Target, a bacterial pseudouridine synthase: MNPDNQKRYDIIYEDEHIFIINKPSGILVVPTPKGETNTLTDLLNQELDRRGALANAYPCHRIDRETSGLIIYAKGKSIQDAMMEQFKKHLVKKTYIAFVHGAVRKNSDTLQGNVYNKKKRKREFMITKFKVLERRKDFTIVEVKPVTGRTNQIRIHFKGLGHPLVGESVYAFRKDFKLRFKRVALHAKALEFNHPVTGKRMNFNLPLPDDMVNFIQK

Starting nanobody: QVQLVESGGGLVQPGGSLRLSCAASGFRHFLLLVNYMGWFRQAPGQGLEAVAAINQSENQIYYADSVKGRFTISRDNSKNTLYLQMNSLRAEDTAVYYCAASRSTNIRDLYDADYWGQGTLVTVSS

Predicted starting complex, target first:
Amino acid sequence: MNPDNQKRYDIIYEDEHIFIINKPSGILVVPTPKGETNTLTDLLNQELDRRGALANAYPCHRIDRETSGLIIYAKGKSIQDAMMEQFKKHLVKKTYIAFVHGAVRKNSDTLQGNVYNKKKRKREFMITKFKVLERRKDFTIVEVKPVTGRTNQIRIHFKGLGHPLVGESVYAFRKDFKLRFKRVALHAKALEFNHPVTGKRMNFNLPLPDDMVNFIQK
Amino acid sequence: QVQLVESGGGLVQPGGSLRLSCAASGFRHFLLLVNYMGWFRQAPGQGLEAVAAINQSENQIYYADSVKGRFTISRDNSKNTLYLQMNSLRAEDTAVYYCAASRSTNIRDLYDADYWGQGTLVTVSS
């Protein structure tokens, strides 16, 4: 047995009803149709089993495999339903940090429209607000607030803007970008929502993960 | 380069109060780099002791048992400044106080913080 203090994820907050988790990049929230194991949901439920807990953990939303950062889990189906109602009502506010190739011209904008999602083979309405934090030589650091929550929405919108995310392998239109990163430079930095039982407005913020920090400090 | 600079130390009588400040500078978007900030102290001939810590969201706050009820940590993220209000000071609070900041979401990693200040001396003496 390896005595290893390093976890695949961090629990940022926990009470009787919810978890707030800091997901590392490279792990799925739930399996794809390929049936992957050791997803974040599996790992969290293994931890609950180890504790002897009777309730299972259910994700209240998803972030992509290669996206890092904050995610909400419910302890039980009724709590999950309450949280998903908040997502439907746009009561959950999400803030991401992204590194995008090139110099984004506008300091802020709202990207919207019906966009064809090749993975789902259908058109989806997407709204993404962004604000430029800093323009660097070959990339821009942007604060991104998606209004809708469609699969790969941020990545799709920034490709369409002509500024794909640094590290992008799926939603890139050119091969001549020189910056390299081992994953999509996208981090779920902040969440704001109402506690599903008490109604208290909750706010969680994270710094960038080590790989993104190292990237901007060079 | 991120820099942390402490201020507010000095000589104070037992039972008195001091307010320490720690200003962060050198990087425009400090909150992208740092989660936990905290105060450590080192009395003469002693090891480094964690005093108090607070995360970026201000919803995870730690105090050493020796200072609970007497010290209050706070931060102003708009000014990138950390504070320590020290009340009911005792002779054993005499130490150099250091500001520290860490990227980690784990408070224990604050002992290996990414950024440290130079320290400010607090002397509690009659």
């Amino acid at each position: 047995m390896n005595p290893d203090n390093q976890k695949r994820y961090d629990i940022i907050y926990e009470d009787e009803h919810i978890f707030i988790i800091n997901k590392p990049s490279g792990i799925l929230v739930v399996p794809t149709p390929k049936g992957e194991t050791n997803t974040l949901t599996d790992l969290l439920n293994q931890e609950l089993d180890r504790r002897g807990a009777l309730a299972n953990a259910y994700p209240c939303h998803r972030i992509d495999r290669e996206t890092s950062g904050l995610i909400i889990y419910a302890k039980g189906k009724s709590i999950q339903d309450a949280m998903m109602e908040q997502f439907k009502k746009h009561l959950v506010k999400k803030t991401y940090i992204a590194f995008v190739h090139g110099a984004v011209r506008k300091n802020s904008d709202t990207l919207q429209g019906n966009v064809y999602n090749k993975k789902k083979r259908k058109r989806e309405f997407m709204i993404t607000k962004f604000k430029v934090l800093e323009r660097r030589k070959d990339f821009t650091i942007v604060e991104v607030k998606p209004v809708t929550g469609r699969t790969n929405q941020i990545r799709i919108h920034f490709k369409g803007l002509g500024h794909p995310l640094v590290g992008e392998s799926v939603y890139a239109f050119r091969k001549d970008f020189k910056l390299r990163f081992k994953r999509v430079a996208l981090h779920a930095k902040a969440l704001e929502f109402n506690h599903p039982v008490t109604g208290k407005r909750m706010n969680f913020n994270l710094p960038l993960p080590d790989d993104m920090v190292n990237f901007i400090q060079k | 380069q991120v820099q942390l600079v402490e201020s507010g130390g000095g000589l104070v009588q037992p039972g008195g109060s001091l307010r320490l400040s720690c200003a962060a500078s050198g990087f425009r978007h400090f909150l992208l780099l740092v989660n936990y900030m905290g105060w450590f102290r080192q009395a003469p001939g002693q090891g480094l002791e964690a005093v108090a810590a607070i995360n970026q969201s201000e919803n995870q706050i730690y105090y050493a048992d020796s200072v609970k009820g007497r010290f209050t940590i706070s931060r102003d993220n708009s000014k990138n400044t950390l504070y320590l209000q020290m009340n009911s000071l005792r002779a054993e609070d005499t130490a150099v106080y250091y500001c520290a900041a860490s990227r980690s979401t784990n408070i224990r990693d604050l002992y290996d913080a990414d950024y440290w200040g130079q320290g400010t001396l607090v002397t509690v003496s009659s």

The site spanned target strands carrying Ile12, Ile97, Leu133, Lys189 and Asn203 to Leu206, a loop at Pro207 to Pro209, and a helix bearing Asp210, Val213, Ile216 and Gln217. The binder's CDR1 covered the hydrophobic middle, CDR2 followed the Asn205 strand, and CDR3 reached the helix and Ile12.

Numbering is sequential along each chain. All structures and effects on binding were computed rather than measured. Each design was built on and compared with the best so far, called the reference.

## Design 1

Predicted binding under the CDR1 mutations F27D, L31D and L32V was severely impaired. Binder Phe27 had rested against target Ile216, and Leu32 against target Ile97, Lys189 and Leu208. No reliable pose emerged; added charge and lost bulk may both have suited this greasy surface poorly.

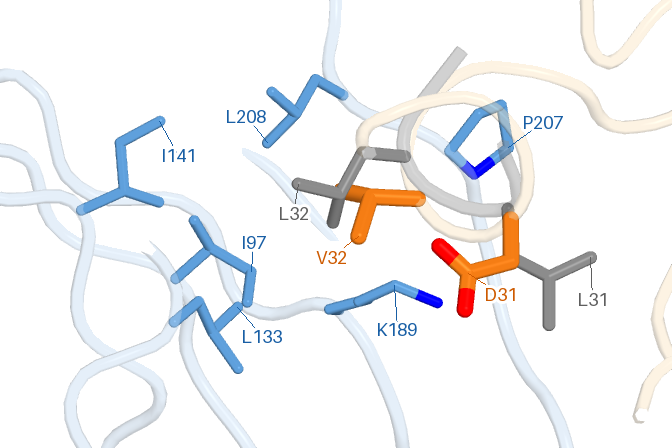
L32V and L31D overlaid on the earlier pose near target Ile97, Lys189 and Leu208, with old side chains gray, new ones orange and target residues blue. The close-ups each come from a single predicted structure, whose polar contacts are dashed; the text counts only contacts that most of the models share.

## Design 2

Scoring T105V in CDR3 suggested better binding, and this design became the reference. Threonine had touched target Ile12; valine, with a methyl replacing the hydroxyl, also reached Asp10 and probably suited the nonpolar isoleucine better. Binder Asn59 gained contact with target Phe204.

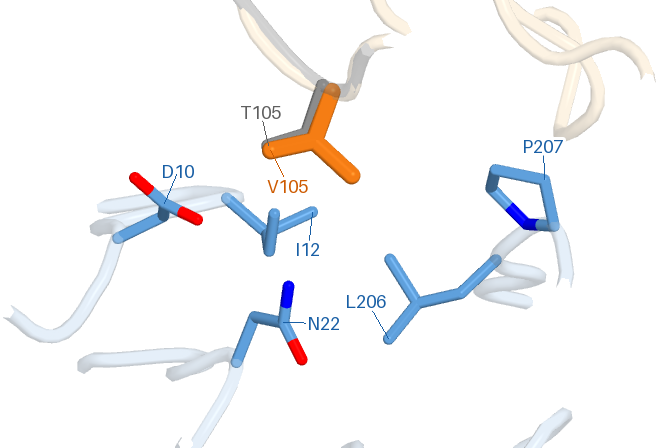
T105V beside target Asp10 and Ile12.

## Design 3

The CDR2 mutation Q56L, with V105T and D114N in CDR3, strengthened predicted binding, and all three were carried forward. Binder Leu56 gave up glutamine's hydrogen bond to target Lys189 but lay against Leu206 as well as Asn205. The return to threonine lost target Asp10, and binder position 114 made no lasting contact either way. Leucine's packing was a plausible cause, though not tested alone.

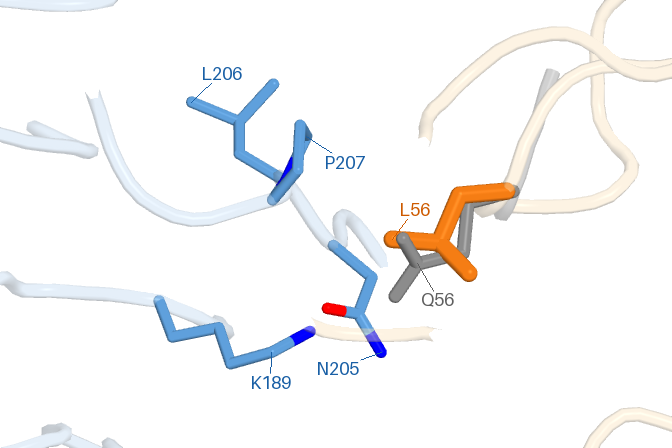
Q56L beside target Lys189, Asn205 and Leu206.

## Design 4

Following R28W in CDR1, predicted binding was reduced. Both arginine and tryptophan hydrogen-bonded to the backbone of target Leu133, so the contacts did not explain the loss.

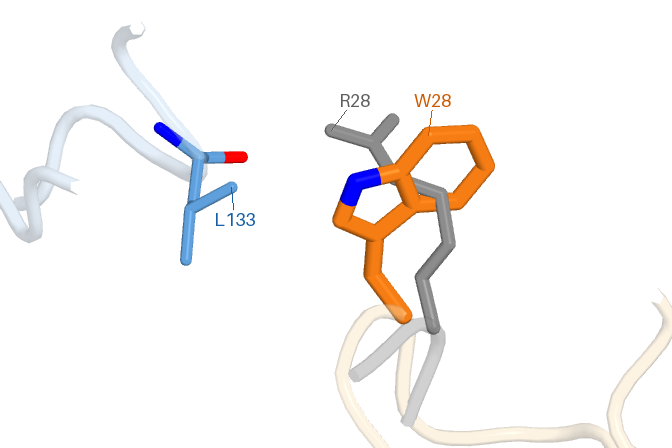
R28W beside target Leu133.

## Design 5

When L56P, S102D and T105V were introduced, binding was predicted to weaken sharply. The binder could not be placed with confidence. Proline may have distorted CDR2 where leucine had met target Asn205 and Leu206, although the new charge at binder position 102, previously without a stable contact, could also have mattered.

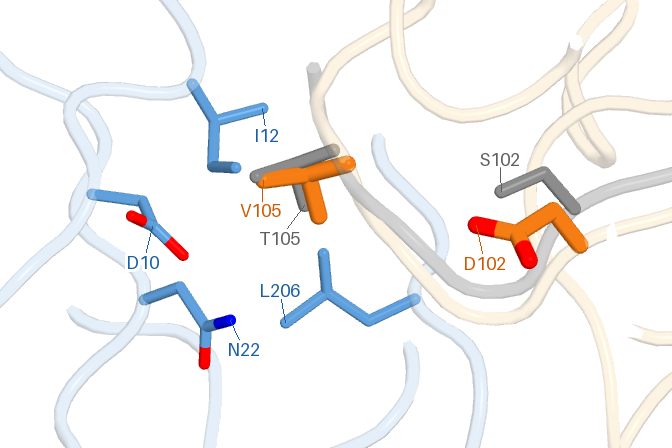
T105V and S102D near target Asp10, Ile12 and Leu206.

## Design 6

Predicted binding under L32F and T105V was improved, making this the reference. Binder Phe32 kept leucine's contacts, including the backbone hydrogen bond with target Leu208, and added target Leu133, Ile141 and Ile216, apparently filling a hydrophobic pocket more completely. Binder Val105 regained target Asp10, so the credit may have been shared. Elsewhere, binder Arg28 gained a salt bridge to target Glu134, while hydrogen bonds from binder His29 to target Leu133 and binder Tyr115 to target Gln217 disappeared.

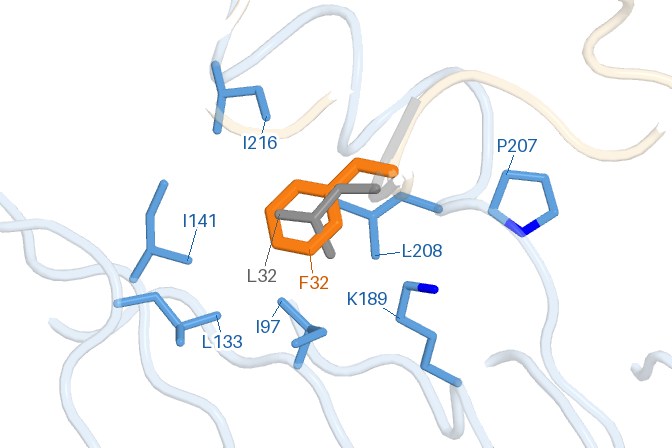
L32F among target Ile97, Leu133, Ile141, Leu208 and Ile216.

## Design 7

Scoring L56V in CDR2 suggested poorer binding. Valine still touched target Asn205 but no longer Leu206, implying that reach mattered as well as hydrophobicity. Binder Arg28 also lost its salt bridge.

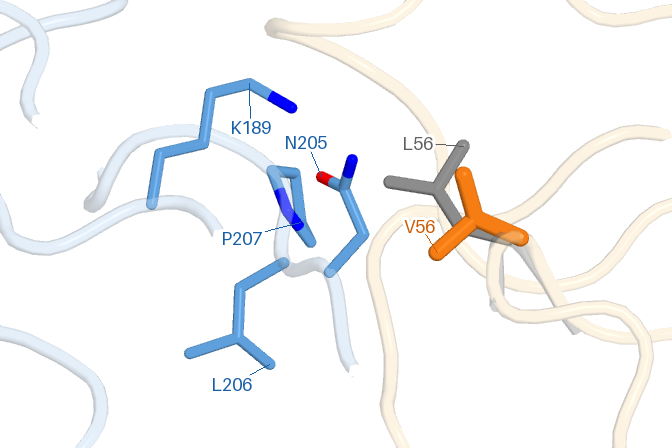
L56V beside target Asn205 and Leu206.

## Design 8

The CDR3 mutation R103Y greatly weakened predicted binding. Arginine had formed a salt bridge with target Asp210 and a hydrogen bond to the Leu208 backbone. Tyrosine kept contact with target Val213 but otherwise met Glu134 and Ile216. Binder Val105 lost its contacts, consistent with a shifted pose.

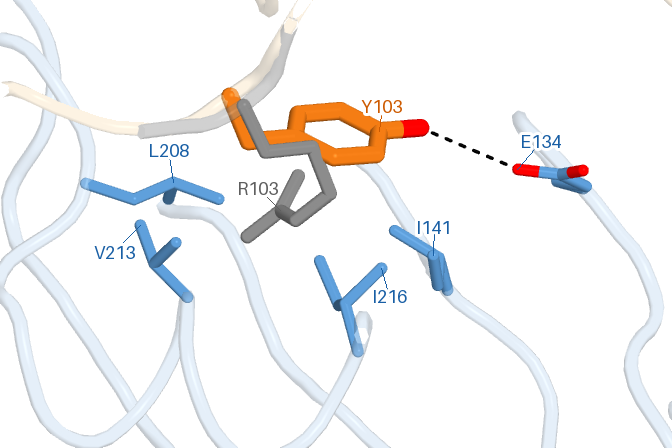
R103Y near target Glu134, Val213 and Ile216, with the old binder overlaid on the new pose.

## Design 9

Following F27L, H29N and L33F in CDR1, modelled binding was reduced. Binder Phe33 reached target Ile216 and Gln217, but the smaller Leu27 let go of them. Binder Asn29 kept histidine's hydrogen bond to target Glu134 without its packing against Leu133. Hydrogen bonds to target Lys189 and Asn203 also vanished, and the losses seemingly outweighed the gains.

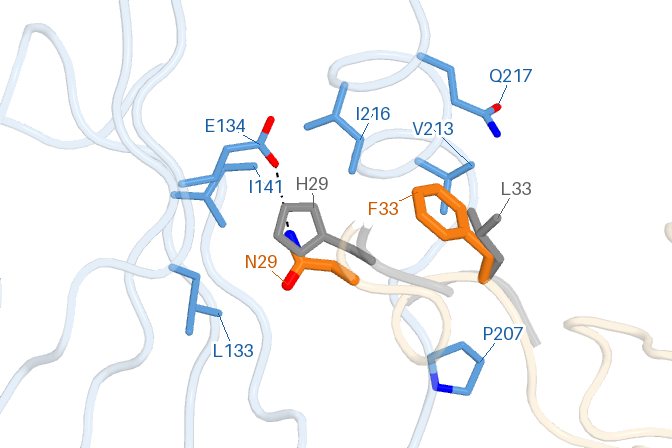
L33F and H29N near target Leu133, Glu134, Val213 and Ile216.

## Design 10

With Y115D introduced into CDR3, binding was expected to weaken markedly. Tyrosine had only grazed target Gln217, and aspartate found no lasting partner. The effect may have been indirect: binder Phe27 lost target Gln217, and binder Arg103 lost its hydrogen bond to target Leu208.

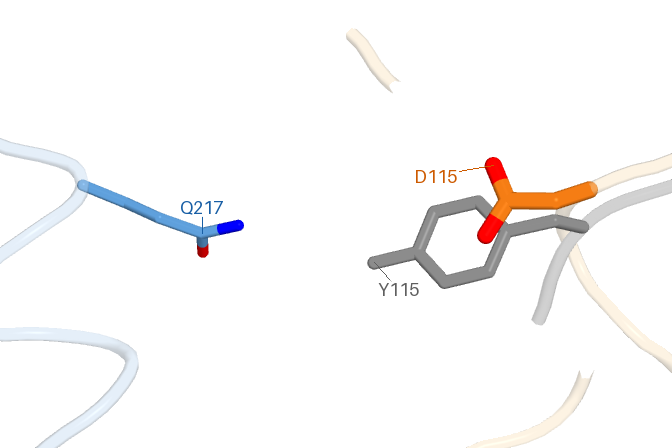
Y115D beside target Gln217.

## Design 11

Predicted binding under H29L and M37I in CDR1 was heavily impaired, and no dependable pose was found. Leucine could not replace histidine's side-chain hydrogen bond to target Glu134. Binder Met37 had made no persistent target contact but may have supported the loop.

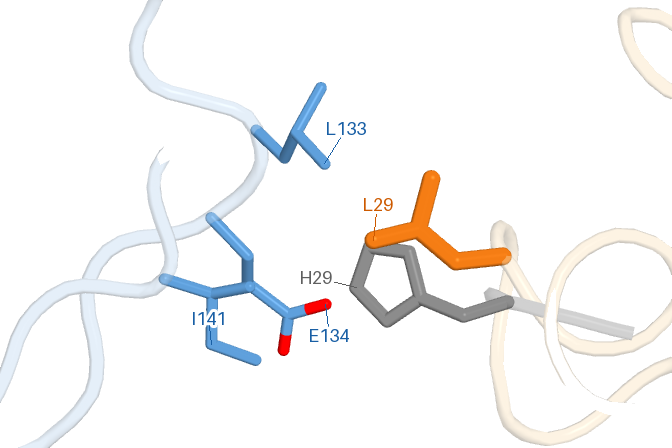
H29L near target Leu133, Glu134 and Ile141.

## Design 12

Scoring H29Y, S57G and N59D suggested much poorer binding. Binder Tyr29 kept the hydrogen bond to target Glu134 and reached Ile141 and Ile216, but binder Phe27, Phe32 and Arg103 each lost some packing. In CDR2, Gly57 and Asp59 gave up hydrogen bonds to the target backbone at Asn205 and Asn203. New contact with target Phe204 apparently did not compensate.

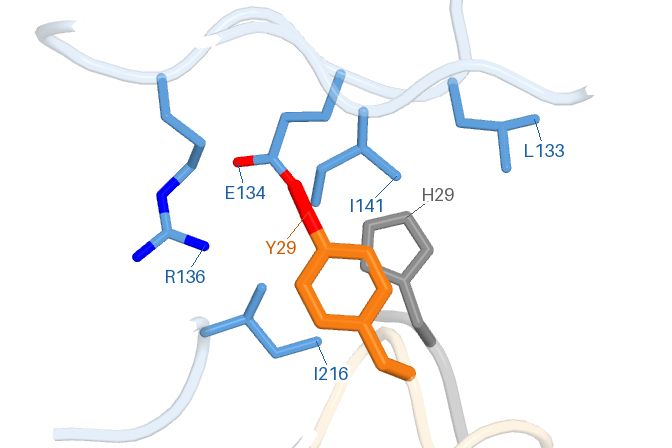
H29Y near target Glu134, Ile141 and Ile216.

## Design 13

The paired mutations F32L and L56R strongly weakened predicted binding, leaving the pose uncertain. They removed the ring that had reached target Leu133, Ile141 and Ile216 and put a charge where leucine had met target Leu206. Either could have contributed.

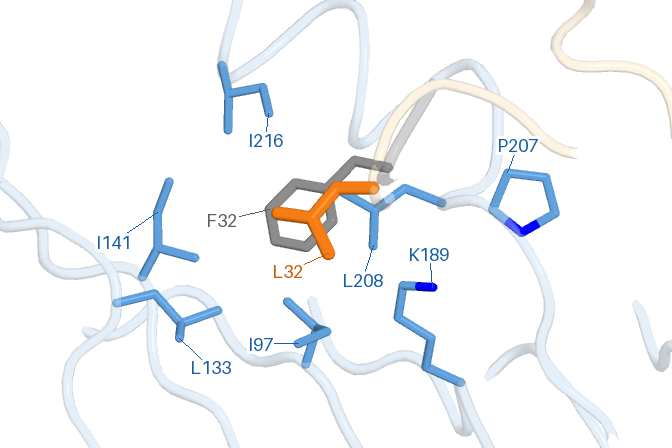
F32L among target Ile97, Leu133, Ile141 and Leu208.

## Design 14

Following F32Y in CDR1, predicted binding was greatly reduced. The only addition was a hydroxyl, which the largely nonpolar pocket around target Ile97, Leu133 and Ile141 probably could not accommodate. No trustworthy pose was available to confirm this.

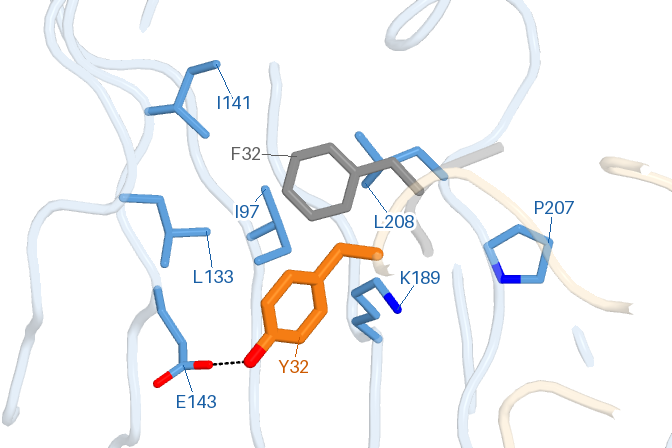
F32Y among target Ile97, Leu133, Ile141 and Glu143.

## Design 15

When H29Y, L33V and N35T were introduced into CDR1, binding was predicted to fall steeply. The original residues had touched target Leu133 and Glu134, Val213, and Pro207, respectively. Without a credible pose, the loss could not be traced to any one contact.

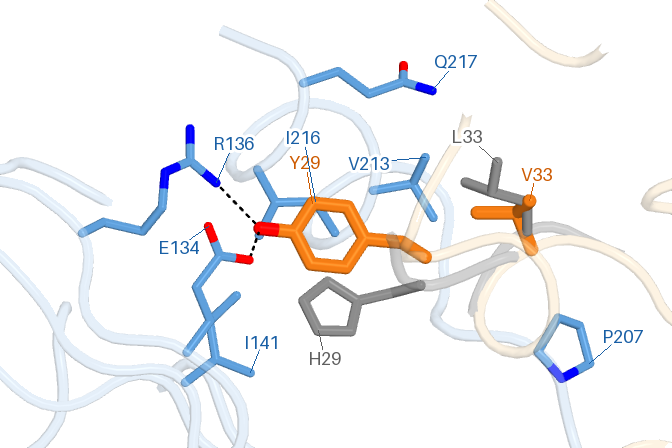
H29Y and L33V near target Glu134, Pro207 and Val213.

## Design 16

Computed binding under H29L, F32L and V105T was badly impaired. Binder Leu29 lay against target Leu133, Glu134 and Ile141 but lacked histidine's hydrogen bond. The two reversions gave up the extra packing of binder Phe32 and Val105, and a restored hydrogen bond from binder Tyr115 to target Gln217 seemed insufficient to offset this.

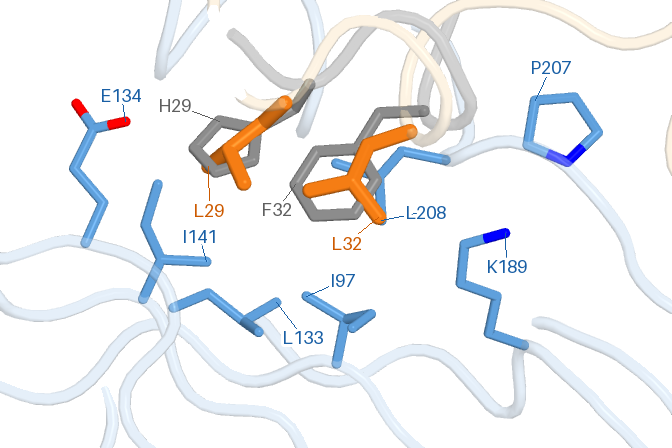
F32L and H29L near target Ile97, Leu133, Glu134 and Ile141.

## Design 17

Scoring R103M in CDR3 suggested far poorer binding. Methionine, long but uncharged, only brushed target Pro207, Asp210 and Val213. Like tyrosine, it lost the salt bridge and backbone hydrogen bond, pointing to a need for arginine's charged tip.

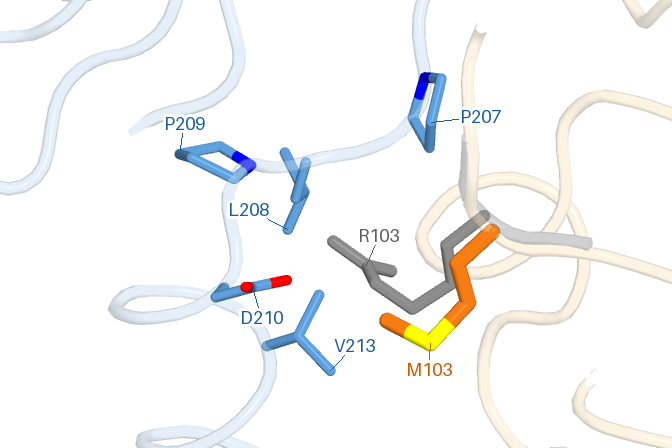
R103M near target Leu208, Asp210 and Val213.

## The resulting binder

Design 6 was the best overall, with far better predicted binding than the start. It carried L32F, Q56L, T105V and D114N, the last without an evident interface role.

Final nanobody: QVQLVESGGGLVQPGGSLRLSCAASGFRHFLFLVNYMGWFRQAPGQGLEAVAAINLSENQIYYADSVKGRFTISRDNSKNTLYLQMNSLRAEDTAVYYCAASRSVNIRDLYDANYWGQGTLVTVSS

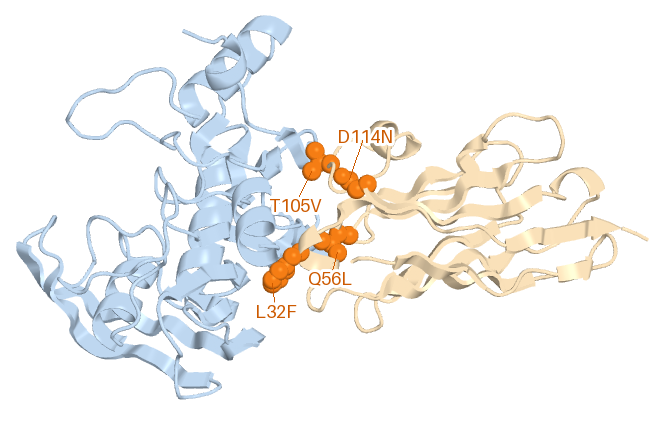
The final complex, with the target pale blue, the binder pale orange and the L32F, Q56L, T105V and D114N side chains as orange spheres.

The predictions favored a hydrophobic center ringed by polar anchors. Binder position 32 was best served by phenylalanine in the pocket of target Ile97, Leu133, Ile141 and Leu208, position 56 by leucine long enough to reach target Leu206, and position 105 by valine against target Ile12. Binder Phe27 and Leu33 covered the target helix.

Around that center, they favored binder Arg103 opposite target Asp210, binder Arg28 and His29 beside target Glu134, and small hydrogen-bonding side chains at binder positions 57 and 59 along the target backbone, though positions 27, 29, 33, 57 and 59 were changed only in combinations. They disfavored a hydroxyl on the binder's Phe32 ring, a shorter residue at 56, uncharged replacements for Arg28 or Arg103, and aspartate in place of the seemingly peripheral Tyr115.